Scientist: The target is the bacterial 3-hydroxyacyl-ACP dehydratase FabZ: MSDALLNREGIEALIPHREPFIFVDRIVELEYGQRAVGIMDDVGAHHEHVLSGHFPGFPVLPGAIIVEAVAEVGGVAALGMPENSGKIAMLTGLDKWRFRHPARPGDELRLEAEVIRYRRGFGRAAGRASIDGKLCASGEISFAIVDRPEGL

The starting design is a 92-residue minibinder: GKDFSSSDEESVLKTAVKAFYREFGSEFGDDDFDLESFLNFDFDENPEVLAKLLELFKEFMKEFFDAPDEEVVEVVKEFFKEFFKILRKYSN

This is the structural model for those sequences.
Amino acid sequence: MSDALLNREGIEALIPHREPFIFVDRIVELEYGQRAVGIMDDVGAHHEHVLSGHFPGFPVLPGAIIVEAVAEVGGVAALGMPENSGKIAMLTGLDKWRFRHPARPGDELRLEAEVIRYRRGFGRAAGRASIDGKLCASGEISFAIVDRPEGL
Amino acid sequence: GKDFSSSDEESVLKTAVKAFYREFGSEFGDDDFDLESFLNFDFDENPEVLAKLLELFKEFMKEFFDAPDEEVVEVVKEFFKEFFKILRKYSN
């Protein structure tokens, strides 16, 4: 049993992502506007359909999904600030991404996002993903805080 | 690797440019940037143009975050001037 600050319902209250494109299960550390740490409890549990095709016989979580999961964690950190209430965070750039240790079914993936720059609704965050202290991915994401489109 | 595809990069760039235009567009004065032309540009037939615009955007983001507050609007405006200059060059 983990001591989650936010469960999936709490995450969904802050970001618009839903199944099948929501990858963070819980938030375990949170400083709004500054940083957050999330957990994907079991790399294979909700996304077996993706992993059966990447790669058949050798399932590995695609790097793009790791990046998206980190961005979701960053979105929680950014959207919890009062001035961002009712808004969404849109990905606007990726830089310096490196992928190291593979993430496989059964792994618990730790997802970290730290805001390093923020100006007029635009930001840049450092991202990391790890399993038992082994680095799976690191890089930077850029994002824009924008009004929710009608229908979200 | 598990990097985004070039179509992913195009989508991200369009999102980013739209966001900057919405936030800063009213401050551009008399300049008129044909955003619709960019959004409809055929990058599949012109992948080298996408690469040029992505590199320009990367350099712009450094300037945007490093600029003094009083210079930010001009930095964004100069980015749009250069961005659309490249698009016009390769549209004909």

How does it sit?

Colleague: All structures and binding outcomes here are computed predictions, not measurements. Binder F4 rests against target A64, V67 and L94, and helix 1 runs across target strand residues M90 to T92 toward F122 and R120. From helix 3, binder F64 and F65 lie around target R119 and F122. Acidic binder residues pair with target R117, R119 and R120. This design is the first template, and any mutant that outperforms the template replaces it.

Scientist: What does F64L/A67I do, in helix 3 and the following loop?

Colleague: Predicted binding is greatly reduced. Binder F64 lay against target R119 and F122, and both it and A67 made backbone hydrogen bonds to R119. The mutant cannot be placed reliably, so its contacts are unknown, and neither substitution can be singled out.

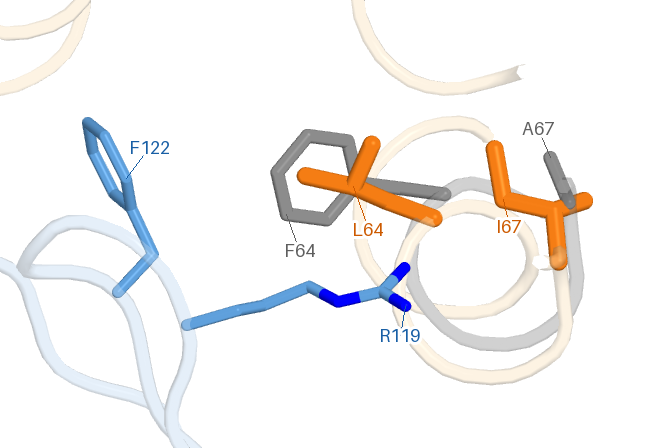
F64L/A67I beside target R119 and F122, with old side chains gray, new ones orange and target residues blue. The close-ups each come from a single predicted structure, whose polar contacts are dashed; a bond that most other predictions lack is treated as absent in the text.

Scientist: And K58I/F65P, both in helix 3?

Colleague: Predicted binding is sharply reduced, with no dependable docked position. Binder K58 formed a salt bridge with target D95, while F65 touched R117, Y118, R119, F122 and G123. Isoleucine lacks the charge, and proline removes the aromatic ring and tends to disrupt helices, so either could be responsible.

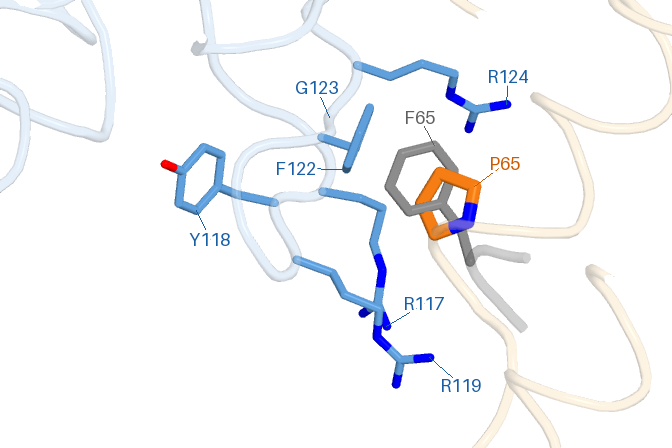
F65P with target R117 to R119 and F122 to R124.

Scientist: What about F65I/D69P?

Colleague: This too leaves predicted binding much reduced and the placement uncertain. Isoleucine is hydrophobic but may not cover the surface that the ring did. Proline in helix 4 also removes binder D69's salt bridge to target R119.

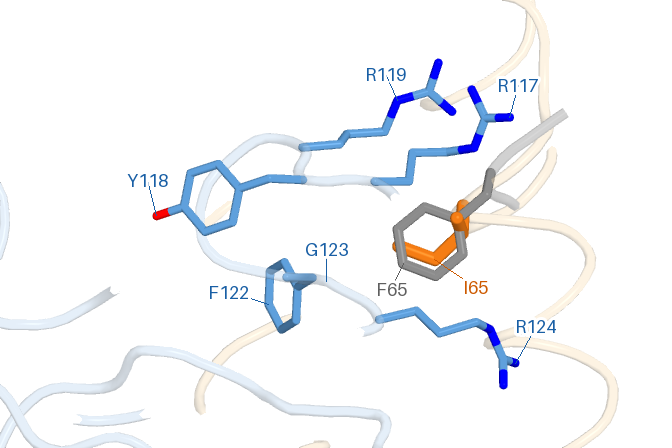
F65I with target R117 to R119 and F122 to R124.

Scientist: How does E23R fare in helix 1?

Colleague: It reduces predicted binding. The binder's glutamate formed a salt bridge with target R120. Arginine still touches target F122 and hydrogen-bonds to the backbone of R120 and I145, which may not repay the lost charge pair in this template.

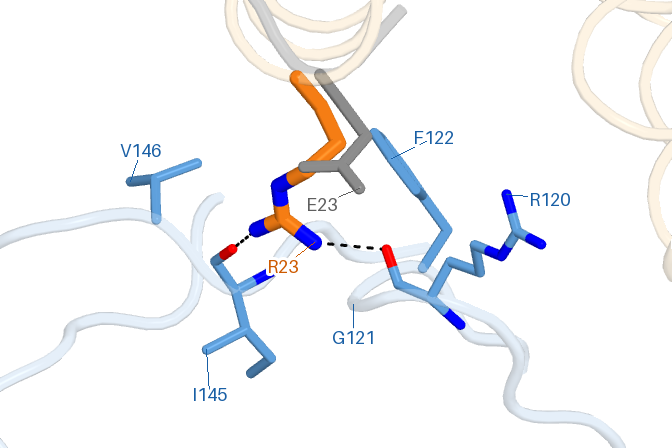
E23R near target R120, F122 and I145.

Scientist: And K18L/R22N, in the same helix?

Colleague: Predicted binding is essentially unchanged, so the template stays. Binder K18 had no lasting target contact, and R22 only grazed target V146. Neither replacement engages the target, so there was probably little to lose.

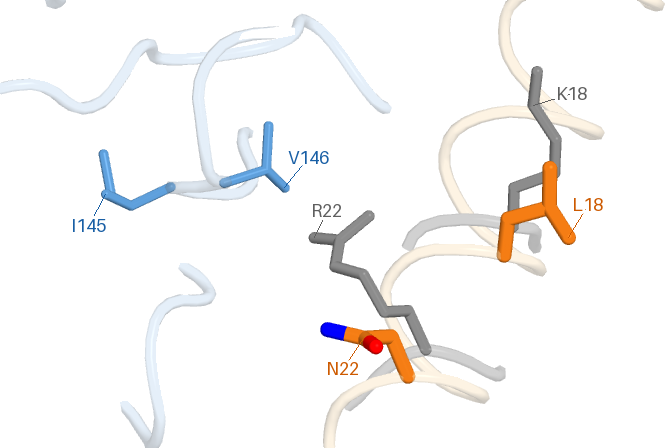
K18L/R22N with target I145 and V146.

Scientist: What happens with F57N/K62D in helix 3?

Colleague: Predicted binding is improved, and this becomes the template. Binder F57 only brushed target T92, whereas asparagine's amide suits the strand's polar backbone, and N57 hydrogen-bonds to it there. K62 had no stable partner, but D62 forms a salt bridge with target R124. Binder V12, R22 and M61 also gain contacts with target G93, D147 and T92, respectively. Both substitutions plausibly help, though their shares cannot be separated.

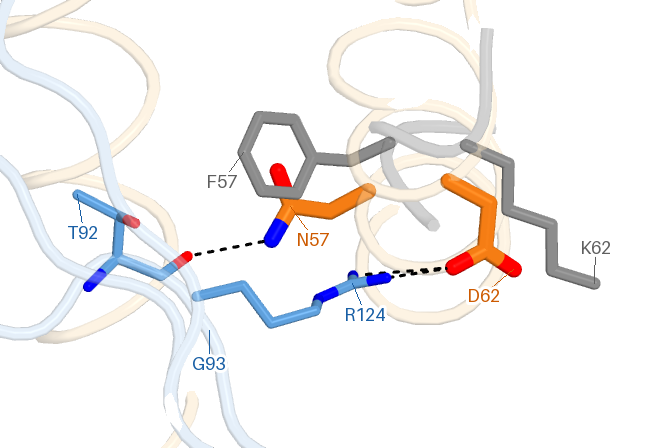
F57N/K62D with target T92, G93 and R124.

Scientist: How about F24W in helix 1?

Colleague: Predicted binding is heavily reduced. Tryptophan lies against target R120 as phenylalanine did, but the binder loses E27's salt bridge to R120, N57's hydrogen bond to T92 and V12's contact with L91. Its K58 regains a salt bridge to target D95 and F65 regains Y118, evidently without compensating. The larger ring may shift how the binder sits.

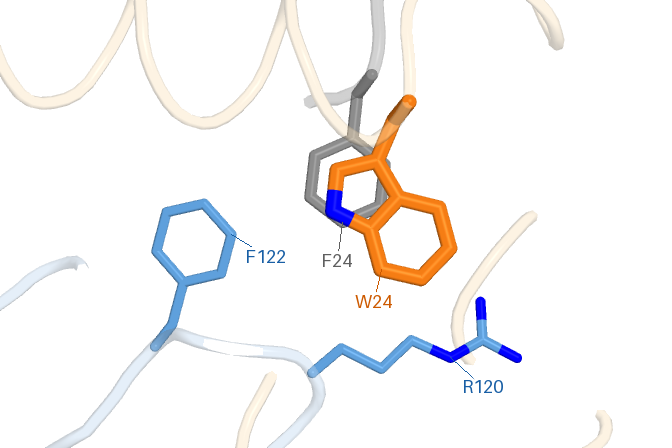
F24W beside target R120 and F122.

Scientist: And F20L/K58E, spanning helices 1 and 3?

Colleague: The pair reduces predicted binding. Leucine keeps binder F20's contact with target F122. K58 rested against target D95, and glutamate puts a like charge there, which probably repels. The binder's E27 salt bridge and both the N57 and M61 contacts with target T92 also disappear, though either substitution could cause that.

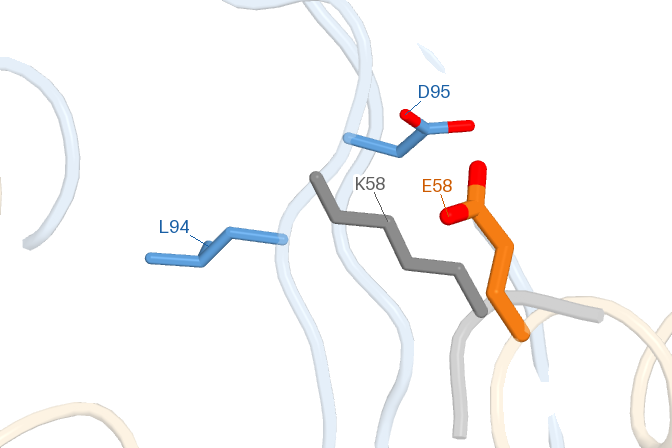
K58E next to target L94 and D95.

Scientist: What does F20M/D66M give?

Colleague: Reduced predicted binding. Binder M20 still meets target F122, but M66 makes no lasting contact where aspartate paired with target R117. Binder N57 and M61 lose their hold on target T92, and M61 also leaves S142. The lost charge, the lost ring or both may matter.

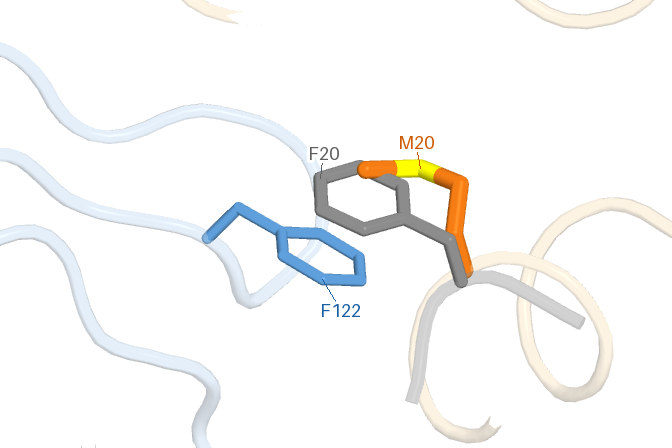
F20M beside target F122.

Scientist: And F20I/F65V?

Colleague: Predicted binding is greatly reduced, and no reliable arrangement emerges. Two binder rings that touched target F122 give way to smaller, beta-branched side chains, which also suit helices less well. Every mutant altering F65 so far loses heavily, suggesting that its broad contact matters, although each carries a second substitution.

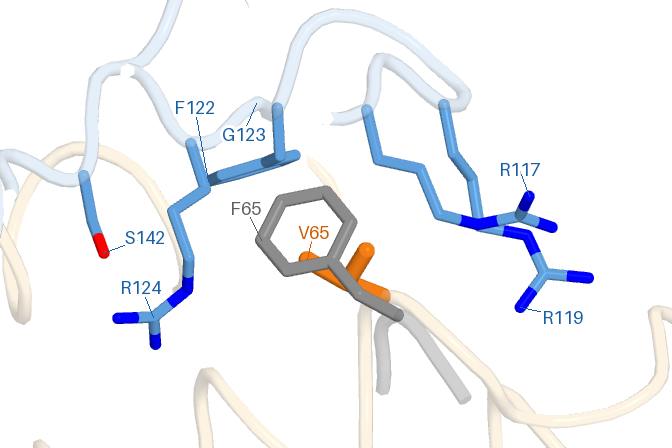
F65V with target R117, R119, F122, G123, R124 and S142.

Scientist: What about D69W alone, in helix 4?

Colleague: Here predicted binding is reduced. Tryptophan trades the salt bridge with target R119 for a contact with R120, and binder V72 loses R119 too. That arginine seems better served by an acidic partner.

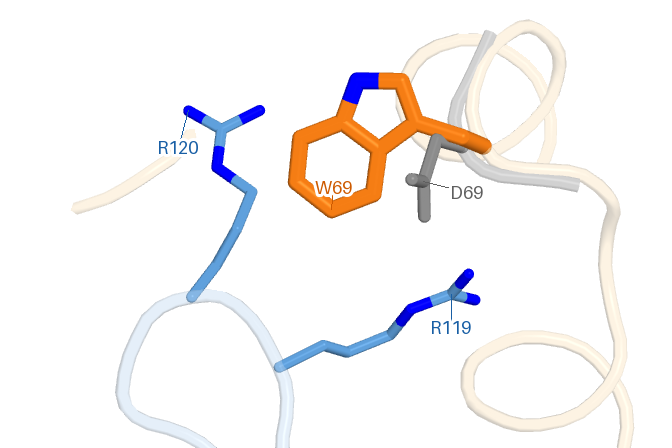
D69W near target R119 and R120.

Scientist: And F64N by itself?

Colleague: It brings a large reduction in predicted binding, with no trustworthy placement. A small polar side chain presumably cannot replace the ring against target R119 and F122. This single substitution shows the prediction's dependence on binder F64, whether through those contacts or through the binder's own fold.

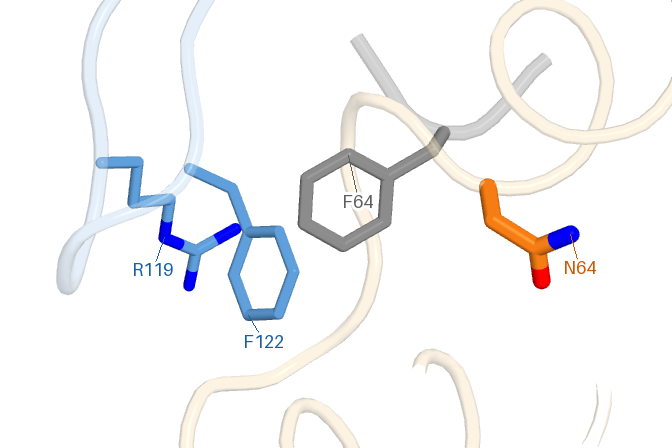
F64N beside target R119 and F122.

Scientist: What does D8F do in helix 1?

Colleague: It improves predicted binding and is carried into the template. The binder's aspartate had no persistent contact, while phenylalanine settles against target A64, L91 and L94. Covering that hydrophobic patch, which binder F4 also touches, apparently outweighs losing the salt bridge between binder R22 and target D147.

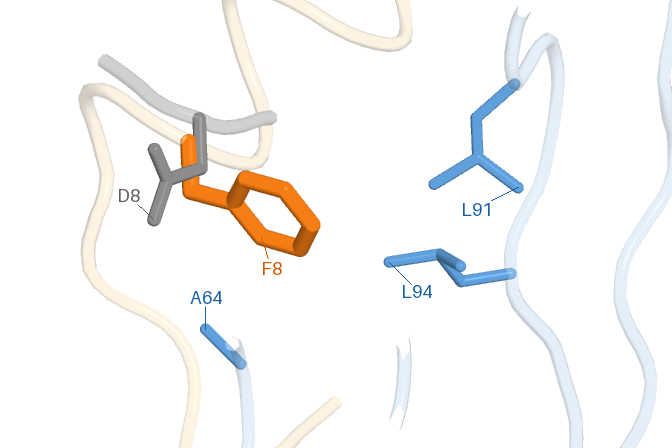
F8, from D8F, with target A64, L91 and L94.

Scientist: How does E23R behave on this template?

Colleague: This time predicted binding is about unchanged, and the template stays. Arginine keeps the contact with target F122 but replaces the salt bridge to R120 with neighboring like charges. The contacts do not explain why that is tolerated now, but the bridge appears dispensable in this background.

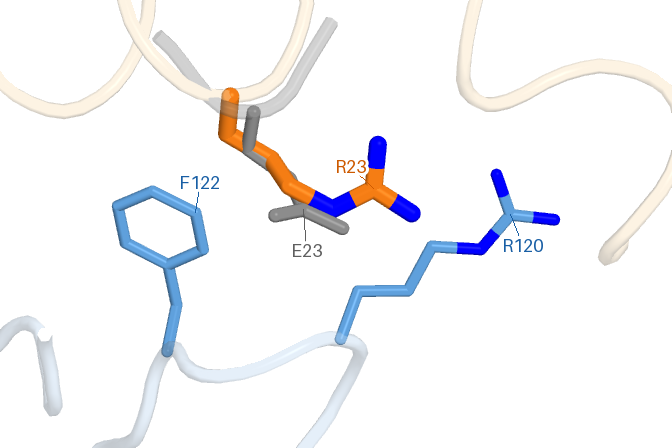
E23R beside target R120 and F122.

Scientist: And D3Y/E23R, adding a change in the N-terminal loop?

Colleague: Predicted binding again remains essentially unchanged. Binder Y3 touches target F99 just as aspartate did. R23 keeps target F122 and exchanges the salt bridge for a hydrogen bond to R120's backbone. Neither substitution is kept.

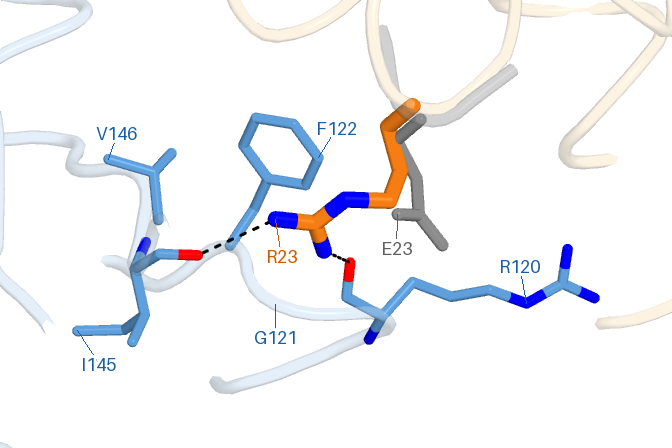
E23R with target R120, G121, F122, I145 and V146.

Scientist: Which design comes out best overall?

Colleague: The one carrying D8F/F57N/K62D, whose predicted binding is greatly improved over the start, with a confidently modelled interface: GKDFSSSFEESVLKTAVKAFYREFGSEFGDDDFDLESFLNFDFDENPEVLAKLLELNKEFMDEFFDAPDEEVVEVVKEFFKEFFKILRKYSN

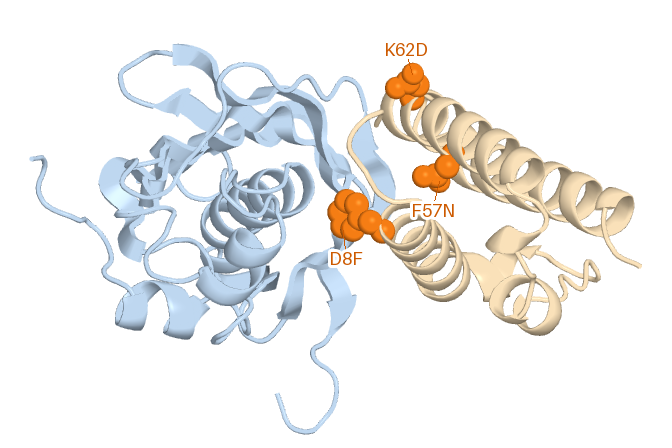
The final complex, with the target pale blue, the binder pale orange and side chains differing from the start as orange spheres.

Scientist: So what does this target want from a binder?

Colleague: The predictions favor hydrophobic coverage of two regions. Binder F4 and F8 cover the patch around target A64, L91 and L94, while F20, F24, F64 and F65 meet the region around target R119, R120 and F122. Single substitutions support phenylalanine at 8, 24 and 64, whereas the case for 20 and 65 rests on double mutants.

They also favor an acid at binder 69 for target R119 and, taken as a pair, asparagine at 57 for the T92 backbone and aspartate at 62 for R124. Glutamate at 23 helps in only one of the templates tested, and binder positions 3, 18 and 22 look tolerant. Avoid tryptophan at 24 or 69, shrinking the rings at 64 and 65 and, more tentatively, an acid at 58 facing target D95.